A leucine on a strand of the head-tail adaptor protein lay at the centre of the site addressed by the starting nanobody, with the binder's CDR2 and CDR3 loops both resting against it. All structures and binding outcomes described here were computational estimates, and none was measured.

Target sequence: MSFWSTDFMNDRRKQWLNALVKFQYLVNGTWYDATINTKRVIGNKVEIIVSFPRTSSGSQTIKAVRIIDVTGKQAGYQATEIVRAANQGVLTKFEFPIYEKEDET

Starting nanobody sequence: QVQLVESGGGSVQAGGSLRLSCAASGQTSSLKDIGWFRQAPGKEREGVAALFKILDKTYYADSVKGRFTVSLDNAKNTVYLQMNSLKPEDTALYYCAAASQSYEPDLNSKNFAYWGQGTQVTVSA

Predicted structure:
């Protein structure tokens, strides 16, 4: 039985998403801006879909991704390894459940 | 490992219809984007249509828009290409292709890691 209403929790999920303003990816020690395609609430999750845009450069390895919040601070970080060729724009999806944890009886 | 098997090719008169099927087997839960490519004799392989699952979008080459429809049956792991109003220029070997990574929507063959053997479509004048 949840203490917080569904509407309250969904508004908090929206606020969580609204605080995230820039998504970036790391190639050879340099951070580049990703394109945010989608920020939305689905069920108890926040969902973010981002594009790492096509480049004319040769093969790249994306070593990390990060999220910058409204204050300009790093809010999230993930080490990764995404290898791509020139002219390949990559899409990735992040889902984070945000919910009231129920006690076990 | 994923395997793709096309079916439904054949010969048809211009103006006719065919429906191609692409059945996926193996580790299909890792598949993201699924598309159709074709290669006519003496021509480069070209993208025809694709379904981009992460965006829930379909894309078509200009030459087939309004005539071809790509669709997915999740329960059967099968992608279809409905081809209507066929023209002799549609004659080609048609390939199903799948990606294990999601990409920006385009018909770039480099995005697709898995390929079927192809099924022949022949459209008579």
């Amino acid at each position: 039985m949840s203490f917080w209403s569904t509407d309250f929790m969904n508004d908090r999920r929206k606020q969580w998403l609204n605080a995230l303003v820039k998504f970036q990816y790391l190639v050879n020690g340099t951070w580049y801006d990703a394109t945010i395609n989608t920020k939305r609430v689905i069920g108890n999750k926040v969902e973010i879909i981002v594009s790492f845009p096509r480049t004319s450069s040769g093969s790249q390895t994306i070593k990390a991704v990060r999220i910058i919040d409204v204050t300009g601070k790093q809010a999230g970080y993930q080490a990764t390894e995404i290898v791509r060729a020139a002219n390949q724009g990559v899409l990735t999806k992040f889902e984070f459940p945000i919910y009231e944890k129920e006690d076990e009886t | 490992q994923v395997q793709l098997v096309e079916s439904g090719g054949g010969s048809v008169q211009a103006g006719g219809s065919l429906r191609l099927s692409c059945a996926a087997s193996g580790q299909t839960s890792s598949l993201k984007d699924i598309g159709w490519f074709r290669q006519a004799p003496g021509k480069e392989r070209e993208g025809v249509a694709a379904l981009f699952k992460i965006l829930d979008k379909t894309y078509y080459a200009d030459s087939v828009k309004g005539r071809f429809t790509v669709s997915l049956d999740n329960a059967k792991n099968t992608v279809y290409l409905q081809m209507n109003s066929l023209k002799p220029e549609d004659t080609a070997l048609y390939y199903c292709a799948a990606a294990s990574q999601s990409y920006e929507p385009d018909l770039n063959s480099k995005n697709f890691a898995y390929w079927g053997q192809g099924t022949q479509v022949t459209v008579s004048a």

That leucine was target Leu91. In CDR2, Ile54 and Leu55 covered it and target Ile49, with Ile54 also reaching Thr92 and Lys93. In CDR3, Ser102 and Glu104 made main-chain hydrogen bonds to target Leu91 and Gly89, while Gln101 and Tyr103 lay against target Val90. Further along, binder Asp106 formed a salt bridge with target Arg54, and binder Lys110 and Asn111 hydrogen-bonded to target Gln88. Each trial edited the best design so far.

In the first trial, the affinity of Ser102Arg/Glu104Met was estimated to be far lower than that of the starting design. Both original residues had paired with the target backbone, and Glu104 had also hydrogen-bonded to target Ser51. The variant could not be placed reliably. Methionine may have replaced that polar contact poorly, although the bulky arginine could also have contributed.

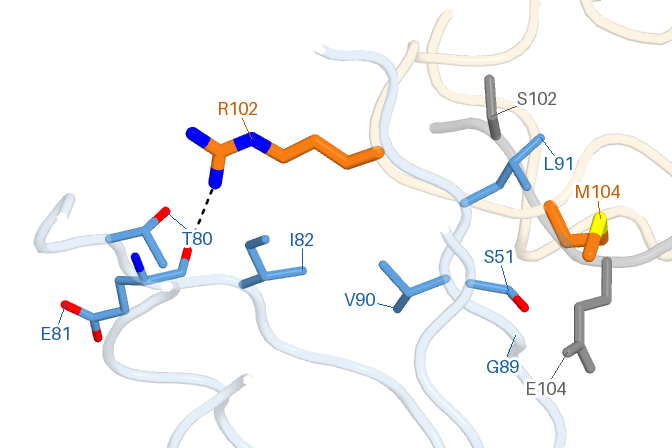
Glu104Met and Ser102Arg near target Ser51, Gly89 and Leu91, with old side chains in gray, new ones in orange and target residues in blue. Dashes in these pictures mark polar contacts in a single prediction; the description keeps to bonds found in a majority of the models.

Benchmarked against the starting design, Pro105Met/Asn111Asp ranked far lower for predicted binding. Pro105 had only grazed target Leu91, whereas Asn111 had bonded to target Gln88. No dependable complex emerged, so loss of proline's rigidity and the new negative charge both remained possible causes.

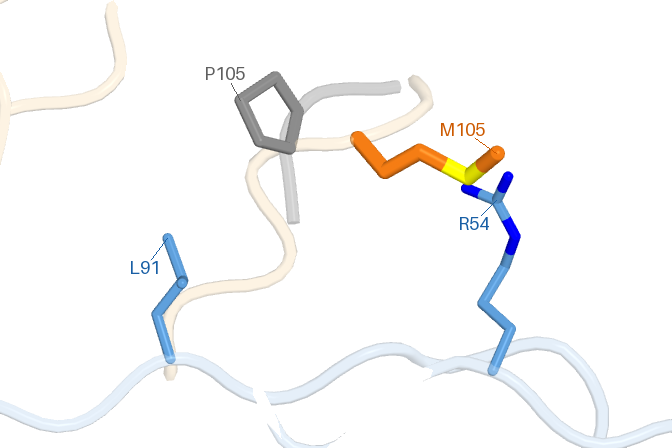
Pro105Met, overlaid on the earlier design's pose, beside target Arg54 and Leu91.

The computed verdict on Ile54Asp/Glu104Ser was a probable large loss in affinity. The variant's position was uncertain, but aspartate would have brought a charge to the hydrophobic patch at target Ile49 and Leu91, and serine may have been too short to reach target Ser51 as glutamate had.

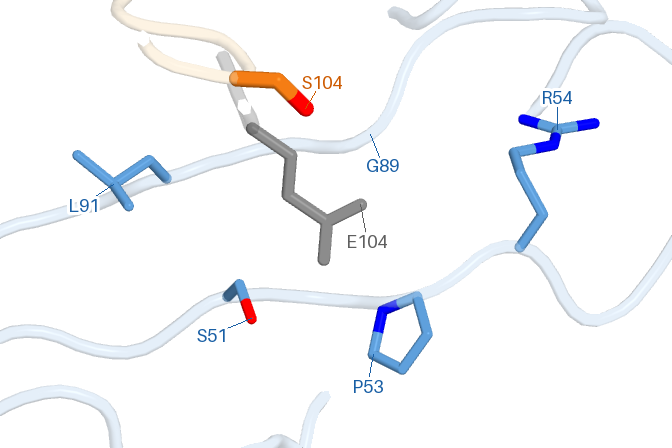
Glu104Ser with target Ser51, Arg54, Gly89 and Leu91.

The affinity of Leu55Ile/Glu104Thr was estimated to be lower than that of the starting design. Leu55 and Glu104 had both rested on target Leu91. Their replacements branch close to the backbone and may have fitted less well around it, though no trustworthy structure was available to show this.

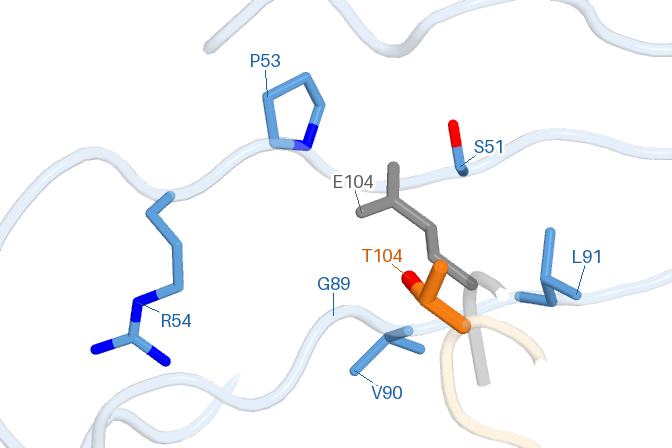
Glu104Thr among target Ser51, Gly89, Val90 and Leu91.

Set against the starting design, Ile54Leu/Tyr103Asn/Asn108Arg/Lys110Arg ranked far lower for predicted binding. Tyr103 had covered target Gln88 and Val90, a surface that the much smaller asparagine might not span. With four edits and no settled binding mode, the loss could not be assigned to any one.

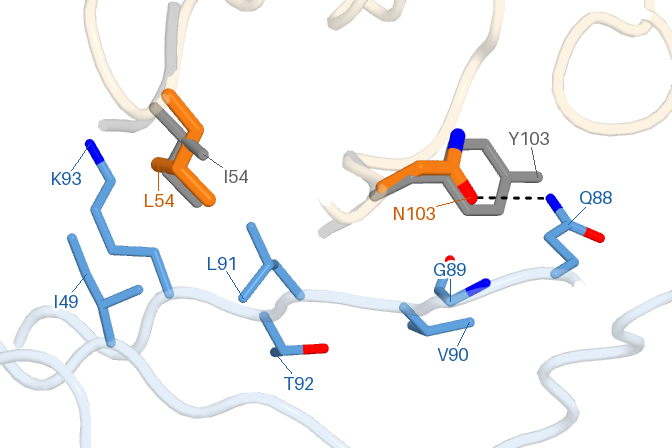
Ile54Leu and Tyr103Asn with target Ile49 and the stretch from Gln88 to Lys93.

For Ile54Leu/Lys110Gln, the prediction read as a probable gain in affinity. Leu54 kept isoleucine's contacts with target Ile49, Leu91, Thr92 and Lys93. Gln110 retained the backbone hydrogen bond to target Gln88 and added a hydrogen bond to target Asn87. Either that bond or a better fit of leucine could have helped, and both edits were carried forward. Leucine alone was therefore unlikely to explain the preceding loss.

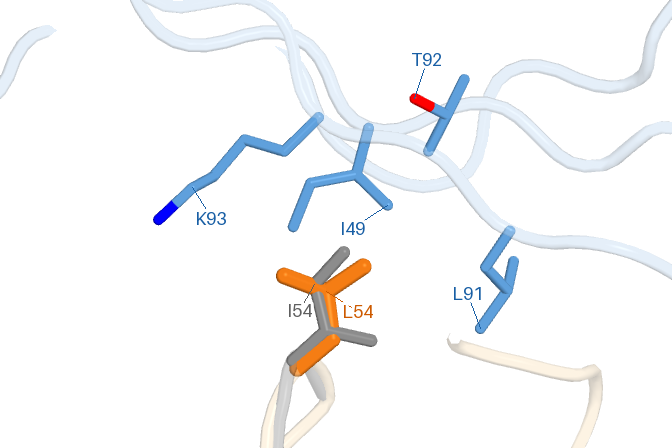
Ile54Leu against target Ile49, Leu91, Thr92 and Lys93.

The affinity of Ser102Tyr/Phe112Tyr was estimated to be higher than that of the best design so far, and both edits were kept. Like serine, Tyr102 lay against target Leu91 and paired with its backbone, while binder residue 112 made no lasting target contact in either form. The ring may have covered the leucine more fully, but the contacts alone did not explain the gain.

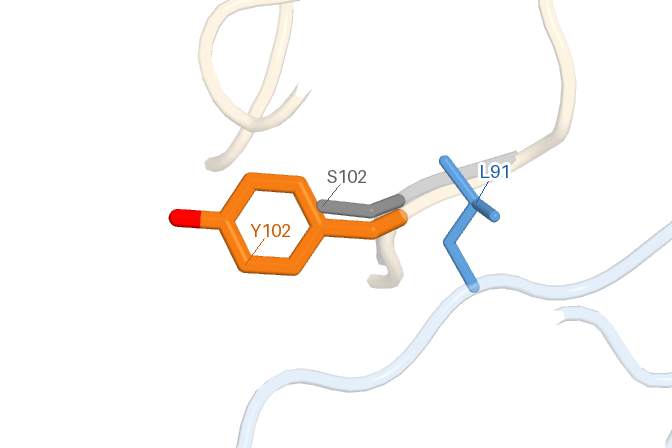
Ser102Tyr beside target Leu91.

Compared with this new best design, Leu55Arg/Gln110Glu ranked lower for predicted binding. Arg55 stayed on target Leu91 but exchanged Ile49 for Asn37, and Glu110 preserved both of glutamine's hydrogen bonds. Giving up a hydrophobic contact was a plausible cost, at least in this sequence background.

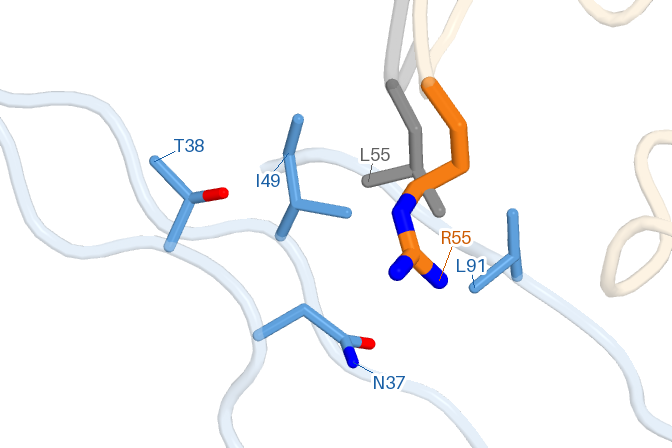
Leu55Arg with target Asn37, Thr38, Ile49 and Leu91.

The calculations on Tyr102Val/Tyr103Thr pointed to a large loss in affinity. Two aromatic residues that had lain along target Gln88, Val90 and Leu91 became small, branched ones, and the binder no longer had a well-defined position. Reduced coverage of the strand was one possible reason.

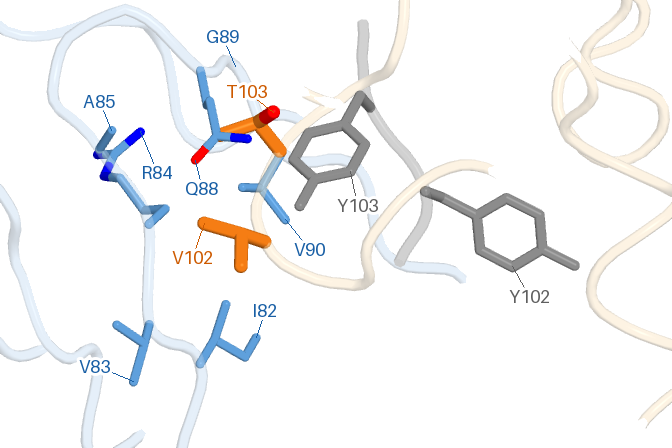
Tyr102Val and Tyr103Thr, overlaid on the earlier design's pose, near target Ile82, Gln88 and Val90.

Tyr102Ser/Asn108Ser was estimated to have lower affinity than the best design so far. Ser102 still touched target Leu91 and bonded to its backbone, but Ser108 lost a hydrogen bond that Asn108 had by then made to the backbone of target Asn87. The result agreed with a preference for tyrosine at binder position 102, although the lost bond could equally have accounted for it.

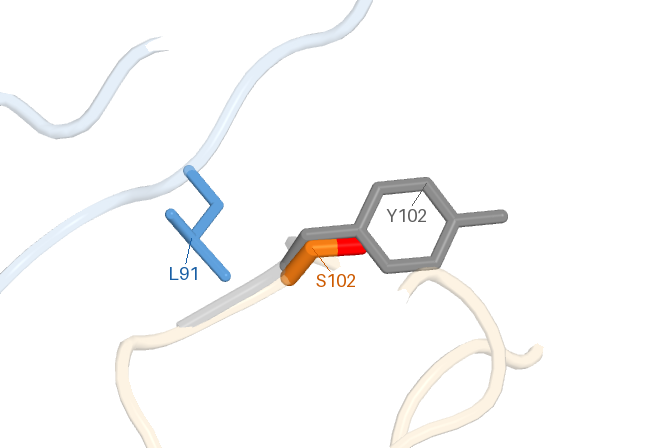
Tyr102Ser next to target Leu91.

Benchmarked against the best design so far, Leu55Arg/Tyr103Gln/Ser109Glu/Gln110Glu ranked higher for predicted binding, and all four edits were carried forward. Gln103 replaced tyrosine's packing with a hydrogen bond to target Gln88. Arg55 kept only target Leu91, Glu110 traded its predecessor's hydrogen bonds for contact with target Ala85, and residue 109 still had no steady partner.

The rest of the loop shifted too. Binder Gln101 settled against target Ile82 and Val90, and Asn111 against target Gln88, while Glu104 lost its contacts with target Ser51 and a salt bridge to target Arg54. Since Leu55Arg/Gln110Glu had been unfavorable as a pair, the gain appeared to depend on Tyr103Gln, Ser109Glu or both, perhaps through this reseating of CDR3.

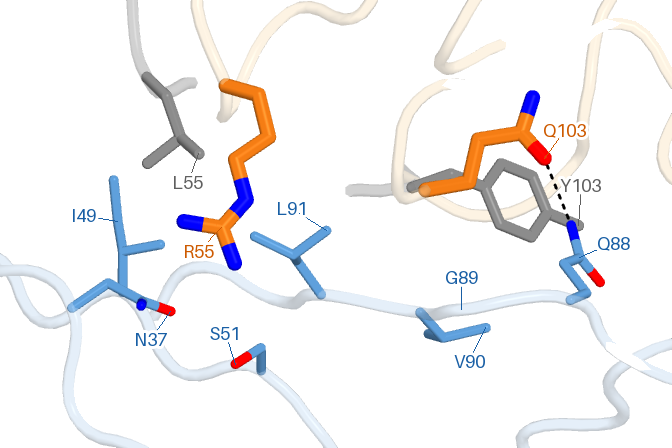
Tyr103Gln and Leu55Arg with target Ile49, Gln88, Val90 and Leu91.

The computed reading of Gln103Met/Asn111Leu was a probable loss in affinity. Met103 merely brushed target Gln88, Gly89 and Leu91, whereas Leu111 rested on Gln88 as asparagine had. The missing hydrogen bond from binder position 103 was the likelier cause, as methionine has roughly glutamine's length but lacks its amide.

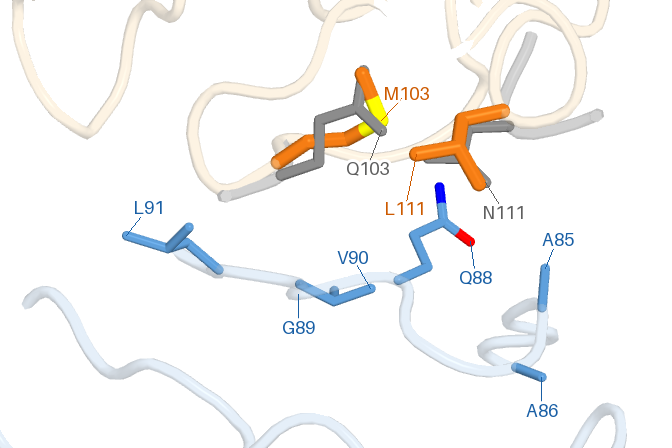
Gln103Met and Asn111Leu around target Ala85, Gln88, Gly89 and Leu91.

The affinity of Tyr102Ser/Glu104Asp was estimated to be far below that of the best design so far. The edits altered both residues that paired with the target backbone, at Leu91 and Gly89, and no reliable arrangement was found. Aspartate kept glutamate's charge, so reach may have mattered, but the removal of tyrosine confounded that interpretation.

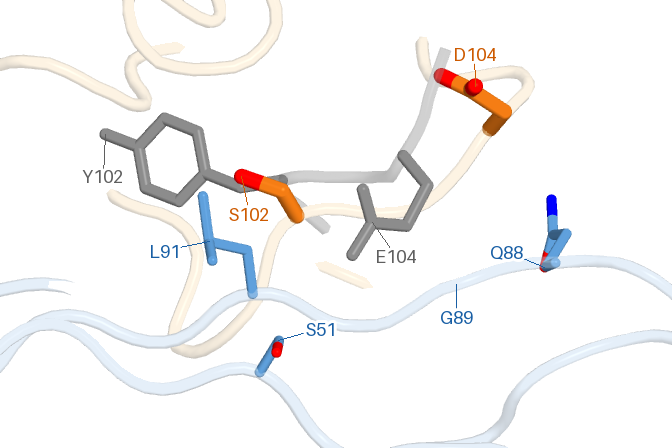
Tyr102Ser and Glu104Asp with target Ser51, Gln88, Gly89 and Leu91.

Relative to the best design so far, Leu54Met/Glu104Tyr ranked far lower for predicted binding. Both original residues had touched target Leu91, and the variant's contacts could not be resolved. Flexible methionine may have filled leucine's place poorly, or tyrosine may have been too bulky beside target Gly89.

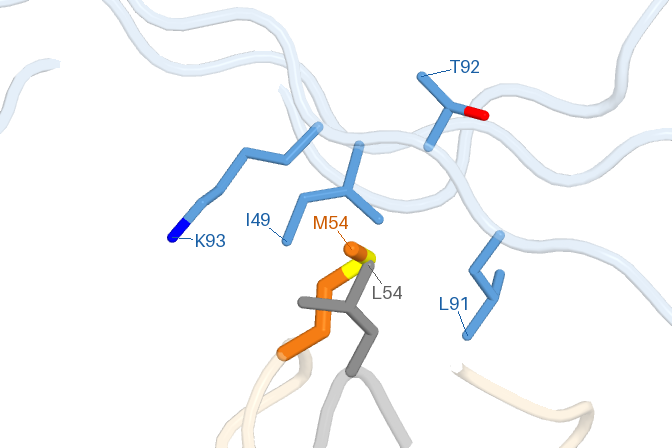
Leu54Met facing target Ile49, Leu91, Thr92 and Lys93.

For Leu54Phe/Tyr102Glu, the modelling indicated a probable large drop in affinity. Phenylalanine could have crowded the patch between target Ile49 and Lys93, and glutamate would have put a charge where tyrosine had met target Leu91. Without a credible structure, both explanations stayed tentative.

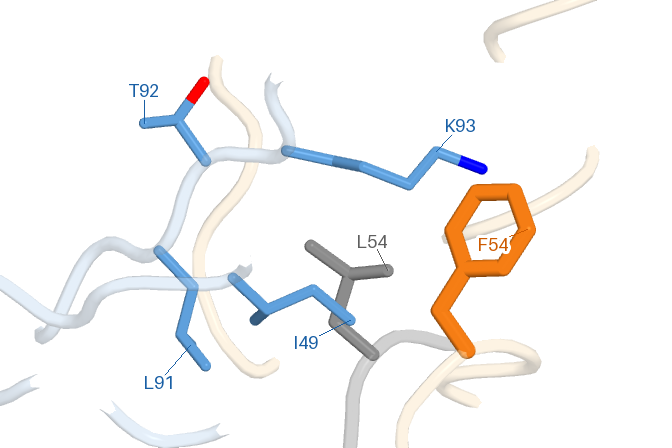
Leu54Phe, overlaid on the earlier design's pose, with target Ile49, Leu91, Thr92 and Lys93.

Gln101Val/Tyr102His/Gln103Asn/Asn111Ser was estimated to bind far more weakly than the best design so far. All four side chains became smaller, at positions that had contacted target Ile82, Gln88, Val90 and Leu91. The binder's placement became uncertain, possibly because too much of the loop's reach was lost at once.

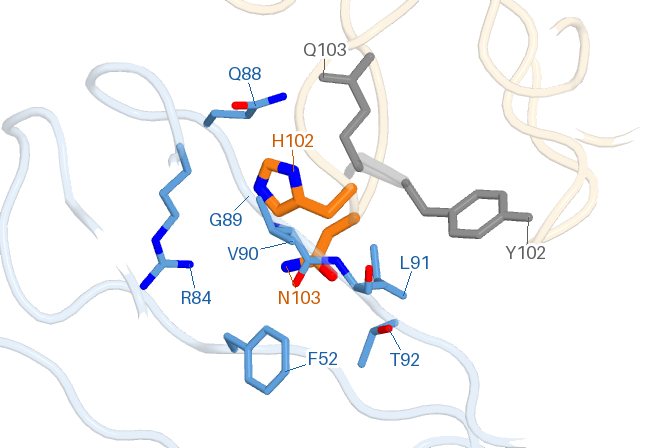
Tyr102His and Gln103Asn, overlaid on the earlier design's pose, along target Gln88 to Thr92.

Set against the best design so far, Asp106Asn/Asn111Ser ranked higher for predicted binding, and both edits were retained. Ser111 stayed against target Gln88 and added a backbone hydrogen bond to it, perhaps because a smaller side chain allowed a closer approach. Asp106 had already lost its initial salt bridge, and Asn106 likewise had no stable target contact, though removing the charge may have contributed.

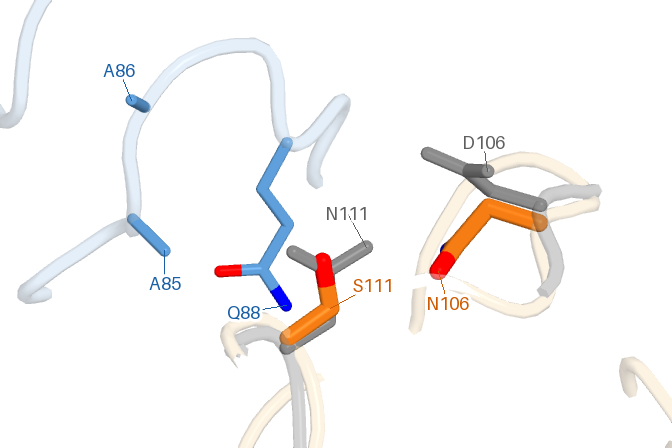
Asn111Ser and Asp106Asn with target Ala85, Ala86 and Gln88.

The prediction for Gln103Thr/Glu110Val amounted to a probable large loss in affinity. Gln103 had hydrogen-bonded to target Gln88, while Glu110 had only skimmed target Ala85. Threonine may have been too short to keep the bond, but the variant was not positioned well enough to tell.

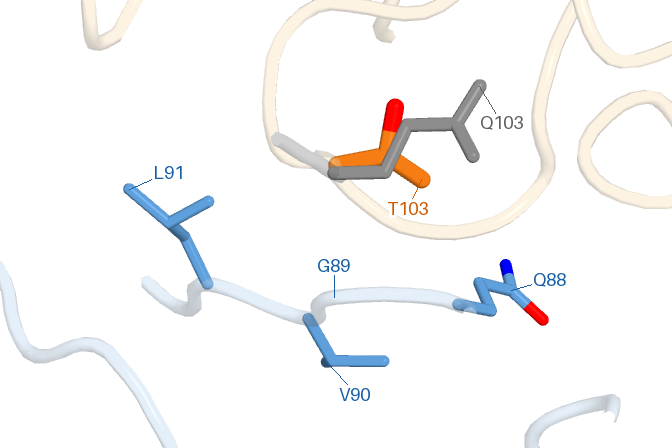
Gln103Thr beside target Gln88, Gly89, Val90 and Leu91.

The affinity of Arg55Lys/Glu110Phe was estimated to be far lower than that of the best design so far. Arg55 had leaned on target Leu91 and Glu110 had hardly reached target Ala85, and the variant gave no convincing complex. These modest contacts did not explain so large a change.

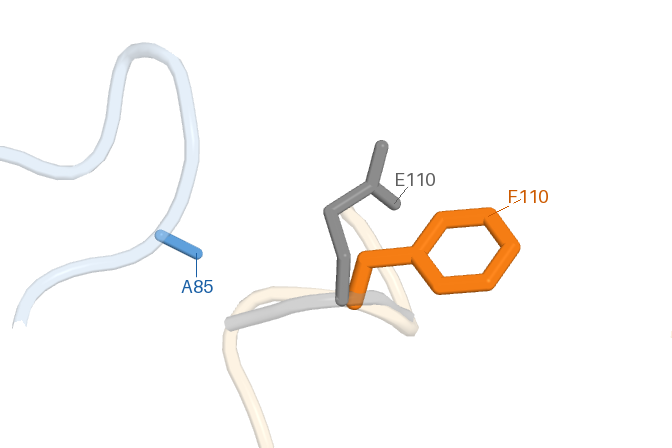
Glu110Phe, overlaid on the earlier design's pose, near target Ala85.

The best design overall was thus the one produced by Asp106Asn/Asn111Ser. It ranked far above the starting nanobody for predicted binding, and its interface was modelled with confidence. In full, it carried Ile54Leu/Leu55Arg/Ser102Tyr/Tyr103Gln/Asp106Asn/Ser109Glu/Lys110Glu/Asn111Ser/Phe112Tyr.

Final nanobody sequence: QVQLVESGGGSVQAGGSLRLSCAASGQTSSLKDIGWFRQAPGKEREGVAALFKLRDKTYYADSVKGRFTVSLDNAKNTVYLQMNSLKPEDTALYYCAAASQYQEPNLNEESYAYWGQGTQVTVSA

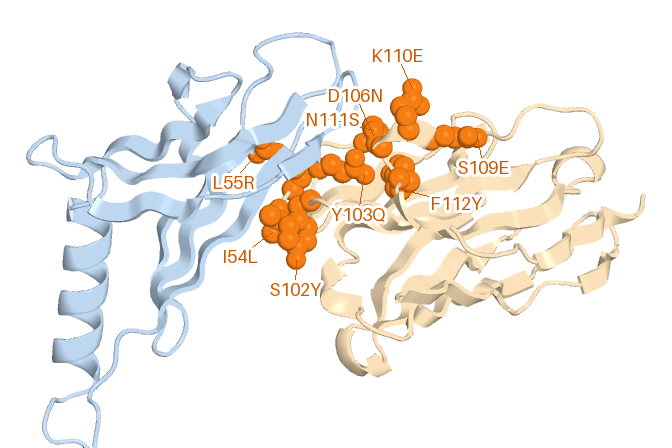
The whole final complex, with the target in pale blue, the binder in pale orange and side chains that differ from the start as orange spheres.

Taken together, the predictions favored a binder that surrounded target Leu91, paired with the backbone at Gly89 and Leu91, and offered hydrogen bonds to Gln88. In CDR2, this meant a branched aliphatic residue at position 54, with leucine in the best design, and a side chain at 55 able to lie on target Leu91. In CDR3, they favored Gln101 against target Ile82 and Val90, an aromatic tyrosine at 102 and a full-length glutamate at 104 for the two backbone-pairing positions, and a long amide at 103 with a small serine at 111 around target Gln88.

The predictions disfavored every variant that replaced binder Glu104, as well as those with aspartate, methionine or phenylalanine at 54, a charged residue, valine or histidine at 102, asparagine, threonine or methionine at 103, or a hydrophobic residue at 110. Because edits always came in combination, each of these preferences remained an inference, and Arg55 and Glu110 in particular were favored only alongside Gln103 and Glu109.